# A nanobody against ribosomal RNA large subunit methyltransferase H

The target is ribosomal RNA large subunit methyltransferase H from an unclassified member of the Euryarchaeota, possibly a single domain of the protein: MGRVVVHIDSKPKNRSISSIIDDYRERLLPRGITLNVHGSSSGIEGYESEISGLSGNLVILDQRGTSMSSREMAAWMDSIQLSSETTHLAVGPHQGFSENVKQNADKTISLSRLTLTHEMSAALLMEQLYRATEINRGTAYHKD

The starting binder is a nanobody (VHH) of 112 residues: EVQLVESGGGLVQAGGSLRLSCVASGIDVGTSFLAWYRQPPGNERDWVATILAKYTVYADSVKGRFTVSRDNAKNTLYLQMNSLEPEDTATYYCWDFYNRIWGQGTLVTVSS

Predicted complex (target, then binder):
């Protein structure tokens, strides 16, 4: 079963956002989805270097990426977890990913076409992944 | 179908207060991922505040002045706006992240 690893460039500064991320991080761990919080000491270039060096599939979040409904995301999540490779989902730094990262990513997805802080985008991603796993498990967490 | 209907906007003097309502149908406000955005005249929509589960998060520009809450019995999201300033003038929108649905918006005008 393919592992899914979410990446964010640093620990969120907003305590409420950090709490949201930690809550869903705990819920997602038994679902085969983990979170890697990178260090801010290397800055944006350090983060992008680490992301570019990952083995497996690289999926990035960008406002211009492919948009998915919750059910489409659930189907996609089921598909990538059945694969043999690790899939990395990377949230962009404050200023977004460089063109080099965008051009080399295997897939680009969008959670919202609206302006969000990168910290709020991270929280949204974690919740959306949890929602996707709940849809795939047939629970009542998601209502159409 | 999912619908969001904002109300409570109007003309208010600087320093005043307003409470906006977003009445939802087709979703359960208590379990939804909802936000307030605003669009100042001639500008893009800006994020104001978000409610997700028990958590609320605010844009820096409104912290301490605005409060998001909800009433699950009325299936309504609220935005309490205090100490209003002319730069708060905007059309305010309720947004559902899950269904990607906007309300129609409600205009807030803050006069100096």
């Amino acid at each position: 079963m393919g592992r899914v690893v979410v990446h964010i460039d640093s620990k969120p500064k907003n305590r409420s956002i950090s709490s949201i991320i930690d809550d869903y991080r705990e819920r997602l761990l038994p679902r085969g989805i983990t979170l890697n919080v990178h260090g801010s000491s290397s800055g944006i270039e350090g983060y992008e270097s680490e992301i570019s060096g990952l083995s497996g599939n690289l999926v990035i979040l960008d406002q211009r990426g492919t948009s998915m409904s919750s059910r489409e995301m659930a189907a996609w999540m089921d598909s990538i977890q059945l694969s043999s490779e690790t899939t990395h989902l990377a949230v962009g730094p404050h200023q977004g990913f460089s063109e080099n990262v965008k051009q080399n990513a295997d897939k680009t997805i969008s959670l919202s076409r609206l302006t969000l802080t990168h910290e709020m985008s991270a929280a949204l991603l974690m919740e959306q992944l949890y929602r996707a796993t709940e849809i795939n498990r047939g629970t009542a967490y998601h209502k159409d | 179908e999912v619908q969001l209907v904002e109300s409570g906007g109007g003309l208010v003097q600087a320093g005043g207060s307003l409470r906006l309502s977003c009445v939802a149908s087709g979703i359960d406000v208590g379990t939804s991922f909802l936000a307030w955005y605003r669009q100042p005249p001639g500008n893009e929509r800006d994020w104001v505040a978000t409610i997700l589960a028990k958590y609320t998060v605010y844009a820096d520009s409104v912290k301490g002045r605005f409060t998001v809450s909800r009433d699950n019995a009325k299936n309504t999201l609220y935005l309490q706006m205090n100490s209003l300033e002319p730069e708060d003038t905007a059309t305010y929108y309720c947004w559902d992240f899950y269904n990607r649905i906007w309300g129609q918006g409600t205009l807030v005008t803050v006069s100096s």

Residues are numbered sequentially along each chain, without an antibody numbering scheme. The site includes two helical stretches of the target, S16 to R27 and M120 to R131, with loop residues around S67, L114 and Y141. All structures and outcomes here come from computation, and none reflects a measurement of binding.

At the start, binder W47, T50 and V57 lie against target M120, while binder F33 and F97 meet target L124. Binder Y37, W95 and W102 gather around target L114. Each design makes one change to the working design, the best so far, and is compared with it.

## The CDR1 loop

What happens when binder F33 becomes methionine? F33M is predicted to be tolerated, and the working design stays as it is. The phenylalanine rests on target L124, and methionine is a flexible hydrophobic substitute. However, the variant cannot be placed on the target with confidence, so whether it keeps that contact is unknown.

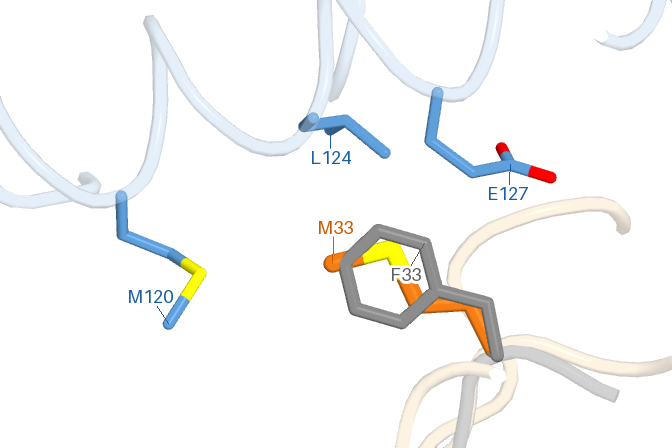
F33M near target M120, L124 and E127, with the old side chain in gray, the new one in orange and target residues in blue. These views use one predicted model apiece and draw its polar contacts as dashes; the text follows the consensus of the predictions, so the two can differ.

Does arginine at binder position 26 make a difference? G26R leaves the modelled interface about the same and is not kept. Neither the glycine nor the arginine makes a lasting contact with the target, which probably explains why so large an addition matters so little.

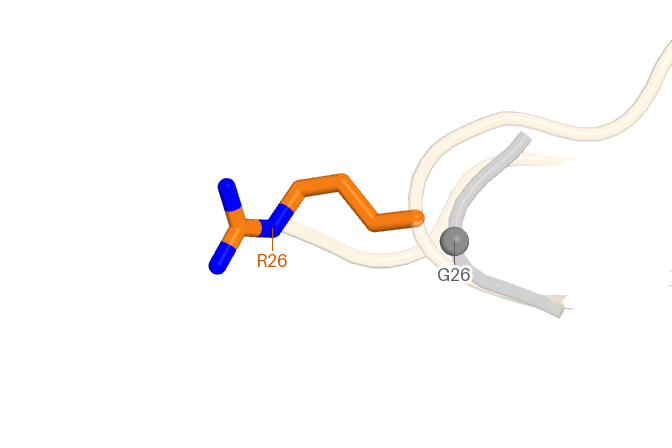
G26R, with no target residue close enough to be drawn.

## The CDR3 loop

How does isoleucine fare in place of binder R100? R100I is predicted to bind about as tightly as the working design and is set aside. The arginine hydrogen-bonds to target S67 and the backbone of target L111, whereas isoleucine only grazes target M68. These bonds seem to contribute little overall, perhaps because water can satisfy the same groups.

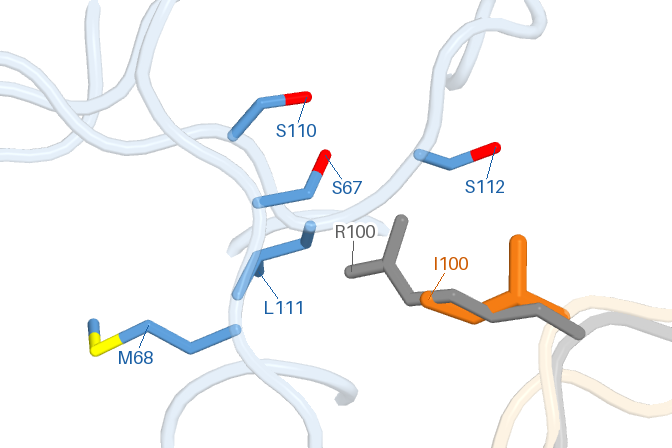
R100I beside target S67, M68, S110, L111 and S112.

What does isoleucine do at binder position 98? With Y98I the modelled interface improves greatly, and this becomes the working design. The tyrosine hydrogen-bonds to target E127 and R131 and lies against both, as well as Q128. Isoleucine keeps only the packing on R131.

Elsewhere, the backbone of binder T31 gains a hydrogen bond to target R131, and binder L52 reaches target Y24. A compact, branched side chain may let the neighbouring loops settle more closely, which would outweigh the lost hydrogen bonds.

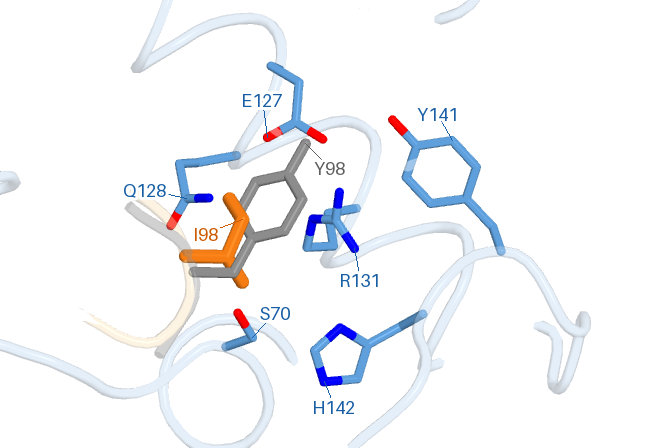
Y98I among target S70, E127, Q128, R131, Y141 and H142.

Can tyrosine stand in for binder W95? The prediction for W95Y is essentially unchanged, so tryptophan stays. Both rings press against target L114, suggesting that either offers enough flat, nonpolar surface for this leucine.

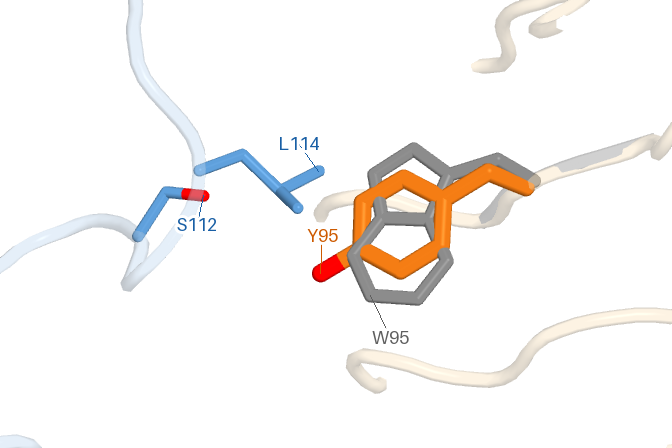
W95Y next to target S112 and L114.

## Side chains around the site

What follows from putting arginine at binder position 56, in CDR2? T56R is predicted to bind much more tightly and joins Y98I in the working design. Threonine and arginine make the same hydrogen bond to target S16 through their own backbone, so the contacts do not explain the gain. An effect on loop shape or longer-range electrostatics is possible.

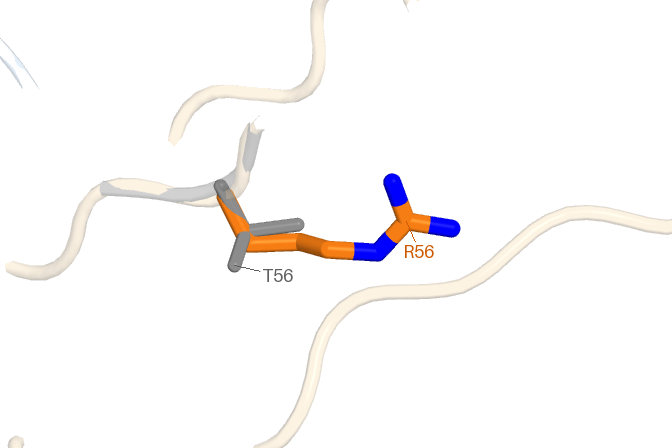
T56R, with no target residue near enough to be shown.

What if binder R100 keeps its charge but becomes lysine? R100K is predicted to be tolerated, without an advantage, and is not adopted. In the working design, arginine now hydrogen-bonds to target S67 and the backbones of target M68 and L111. Lysine merely brushes these residues, and binder V57 loses its contact with target M120. As with isoleucine, the arginine's bonds appear dispensable.

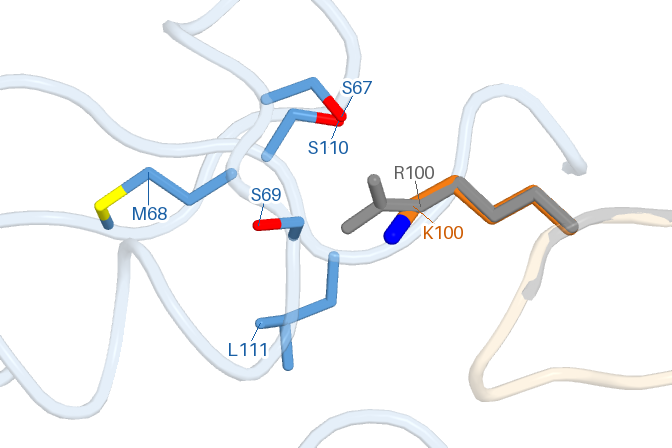
R100K beside target S67, M68, S69, S110 and L111.

How does leucine compare with binder D28, in CDR1? D28L makes no appreciable difference to the prediction, and aspartate remains. The aspartate forms a salt bridge with target K143, while leucine simply packs against it. Lysine has a hydrocarbon stem as well as a charged tip, so one kind of contact may compensate for the other.

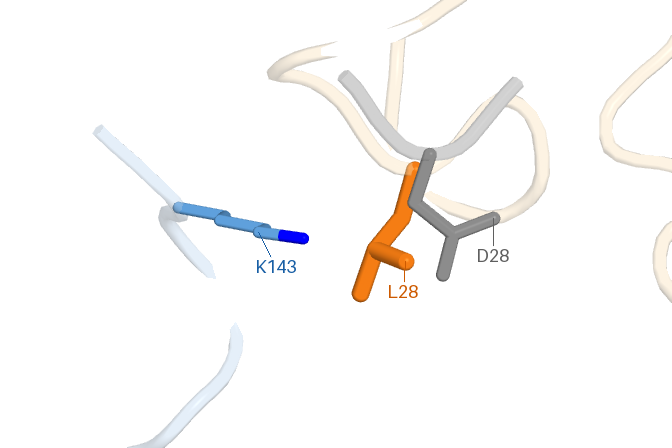
D28L next to target K143.

What happens when binder I98 becomes its isomer, leucine? The modelled interface deteriorates sharply with I98L, so isoleucine is retained. Leucine still lies against target R131, but binder R56 loses its backbone hydrogen bond to target S16, binder V57 leaves target M120, and binder R100 loses its bond to the backbone of target M68.

Isoleucine branches nearer the backbone than leucine does. The scattered losses suggest that this difference in shape affects how the whole nanobody sits, and that being aliphatic is not enough here.

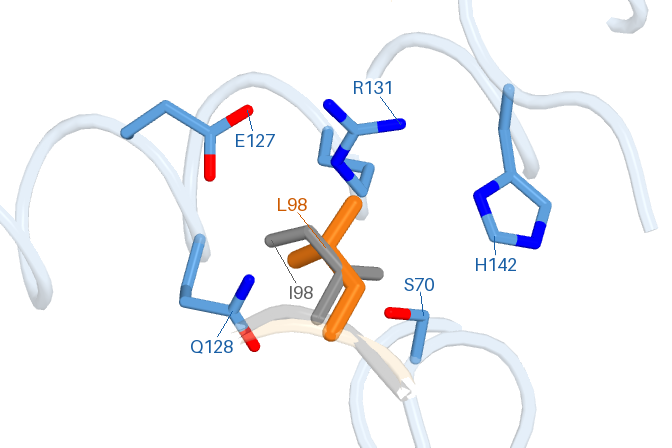
I98L among target S70, E127, Q128, R131 and H142.

## CDR2 and CDR3 against the helices

What is the effect of proline at binder position 52? L52P is predicted to be highly damaging and is discarded. The leucine, in CDR2, contacts target I20, Y24 and E127, linking the two helical stretches. Proline has less reach and restricts the backbone, either of which could disrupt that fit. The variant has no reliable pose, so these explanations cannot be separated.

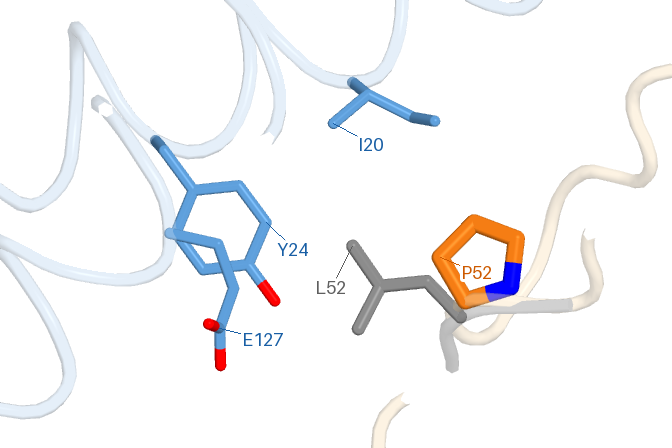
L52P laid onto the earlier design's pose, near target I20, Y24 and E127.

How does tyrosine do in place of binder V57? V57Y is predicted to bind far more weakly, and valine stays. The valine sits in CDR2 against target I17 and M120, a hydrophobic spot that may have no room for an aromatic ring. That remains an inference, because the variant's position on the target is uncertain.

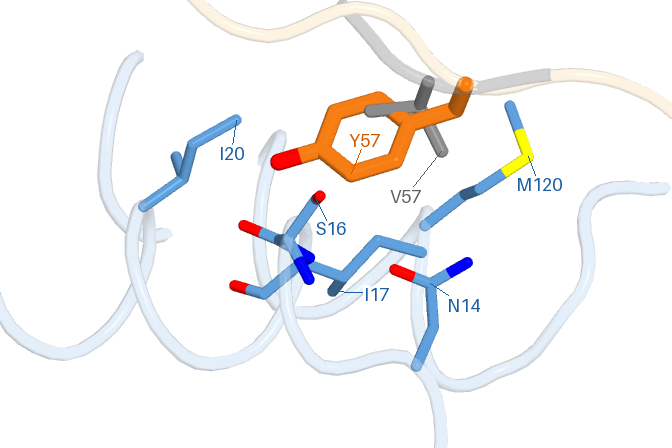
V57Y near target N14, S16, I17, I20 and M120.

And valine in place of binder F97, in CDR3? F97V causes a large deterioration in the modelled interface and is dropped. The phenylalanine ring covers target L116 and L124. Valine is also hydrophobic but is probably too short to span them, although there is no dependable model of its contacts.

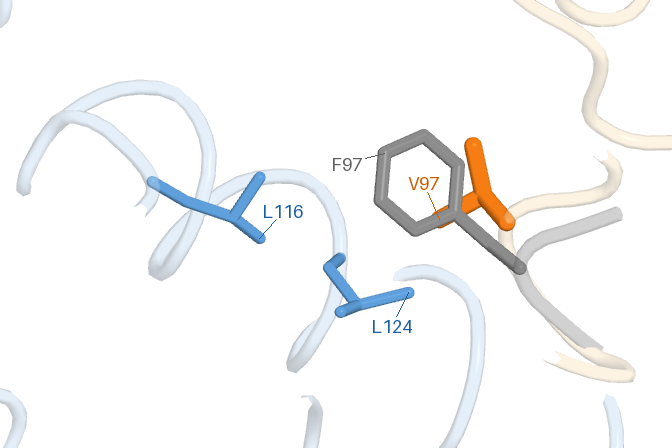
F97V beside target L116 and L124.

What does lysine do at binder position 56? R56K is predicted to bind about as well as the working design, which keeps arginine. The backbone hydrogen bond to target S16 persists. Since lysine matches arginine, and arginine far outperforms threonine, a long, positively charged side chain may be what helps, though no direct contact shows why.

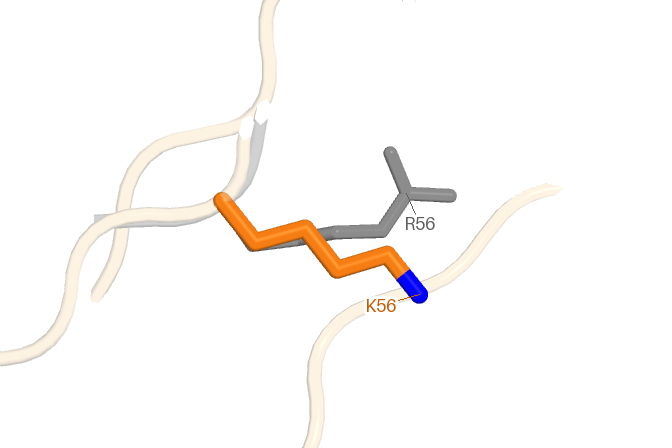
R56K, with no target residue within drawing range.

How does binder position 57 respond to leucine? V57L is predicted to be severely damaging and is not carried forward. As with tyrosine, the valine's packing on target I17 and M120 gives way to an uncertain pose. Both replacements are larger and lack valine's branch next to the backbone, suggesting a need for a small side chain, that particular shape, or both.

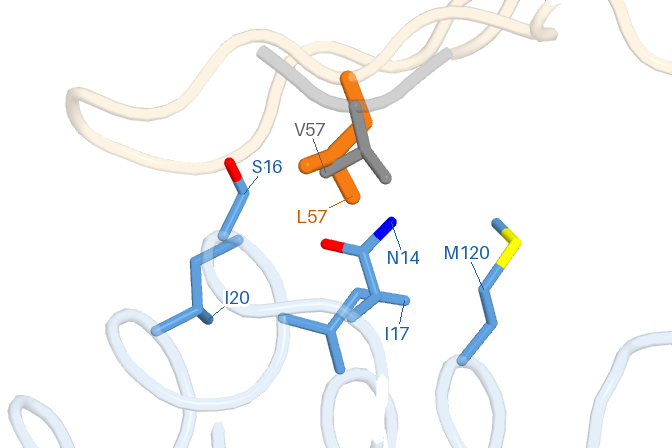
V57L near target N14, S16, I17, I20 and M120.

## Near target R27 and K143

What comes of glutamate at binder position 53, in CDR2? A53E is predicted to be advantageous and enters the working design, with a clear gain that is smaller than those from Y98I and T56R. Alanine has no steady contact with the target. Glutamate forms a salt bridge with target R27 and a hydrogen bond to target Y24.

It also comes close to the like charge of target D23, and binder R100 loses its hydrogen bond to target S67. The new pairing apparently outweighs these costs.

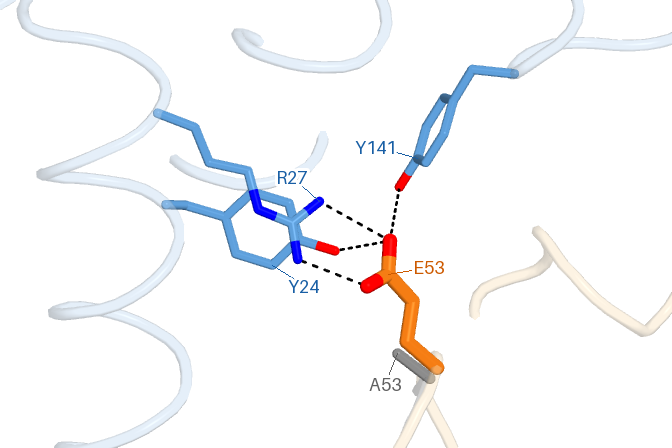
A53E beside target Y24, R27 and Y141.

Does an aromatic ring at binder position 28 alter the picture? With D28Y the modelled interface is about as good as before, and aspartate is kept. Tyrosine trades the salt bridge with target K143 for packing on that residue, and binder I98 gains a contact with target Q128. Together with D28L, this suggests that the position does not depend on charge.

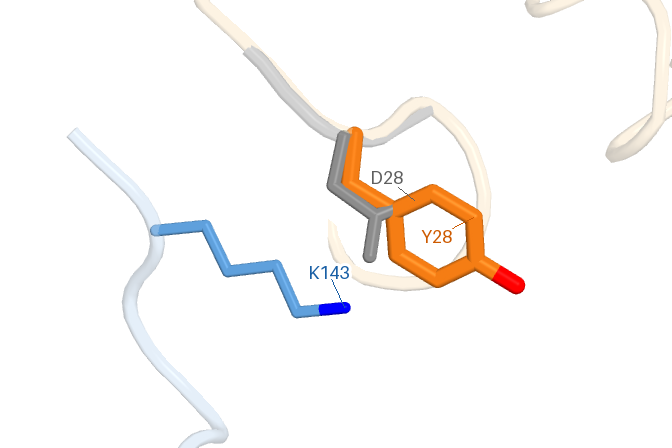
D28Y next to target K143.

What happens when binder E53 becomes isoleucine? E53I is predicted to bind much more weakly, so glutamate stays. Isoleucine avoids the like charge near target D23 but can form neither the salt bridge to target R27 nor the hydrogen bond to target Y24. Its branched, nonpolar bulk may also suit this polar spot poorly, though the variant's pose is too uncertain to confirm it.

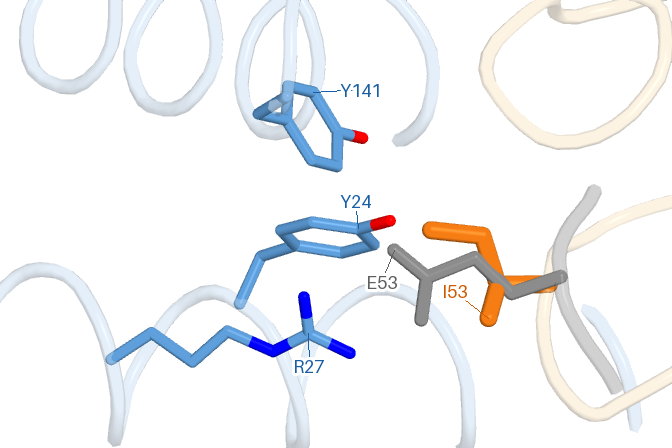
E53I laid onto the earlier design's pose, near target Y24, R27 and Y141.

## The interface as a whole

The best design overall carries A53E, T56R and Y98I: EVQLVESGGGLVQAGGSLRLSCVASGIDVGTSFLAWYRQPPGNERDWVATILEKYRVYADSVKGRFTVSRDNAKNTLYLQMNSLEPEDTATYYCWDFINRIWGQGTLVTVSS

It is predicted to bind much more tightly than the starting nanobody, and its interface is modelled with confidence.

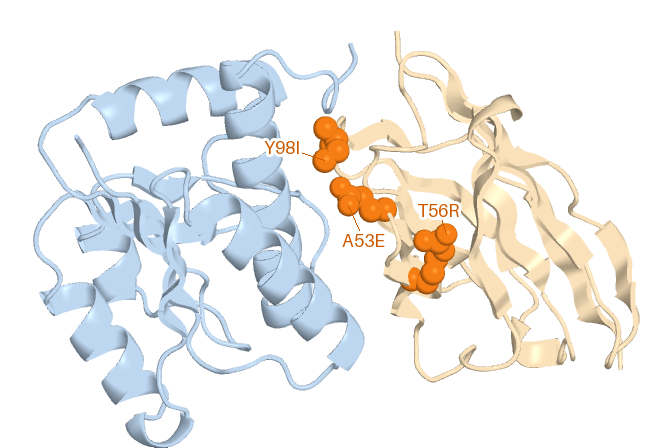
The whole final complex, with the target in pale blue, the binder in pale orange and the side chains that differ from the start as orange spheres.

The predictions favor closely fitted hydrophobic side chains against the target's helices. On the binder, that means phenylalanine at 97 over target L116 and L124, leucine at 52 against target Y24 and E127, valine at 57 beside target S16 and I17, and isoleucine at 98 on target R131. Binder F33 and W47 cover target M120, and aromatic residues surround target L114, where position 95 accepts tryptophan or tyrosine.

Among charged residues, the predictions favor glutamate at binder 53, facing target R27 and Y24, and arginine or lysine at binder 56, for reasons the contacts leave open. Binder positions 26, 28 and 100 tolerate every replacement tried, so the polar contacts with target K143 and the S67 loop seem less important.

The choices the predictions disfavor are proline at binder 52, isoleucine at 53, leucine or tyrosine at 57, valine at 97, and leucine or tyrosine at 98. At 57 and 98 especially, shape appears to matter so much that even a conservative hydrophobic swap is predicted to be costly.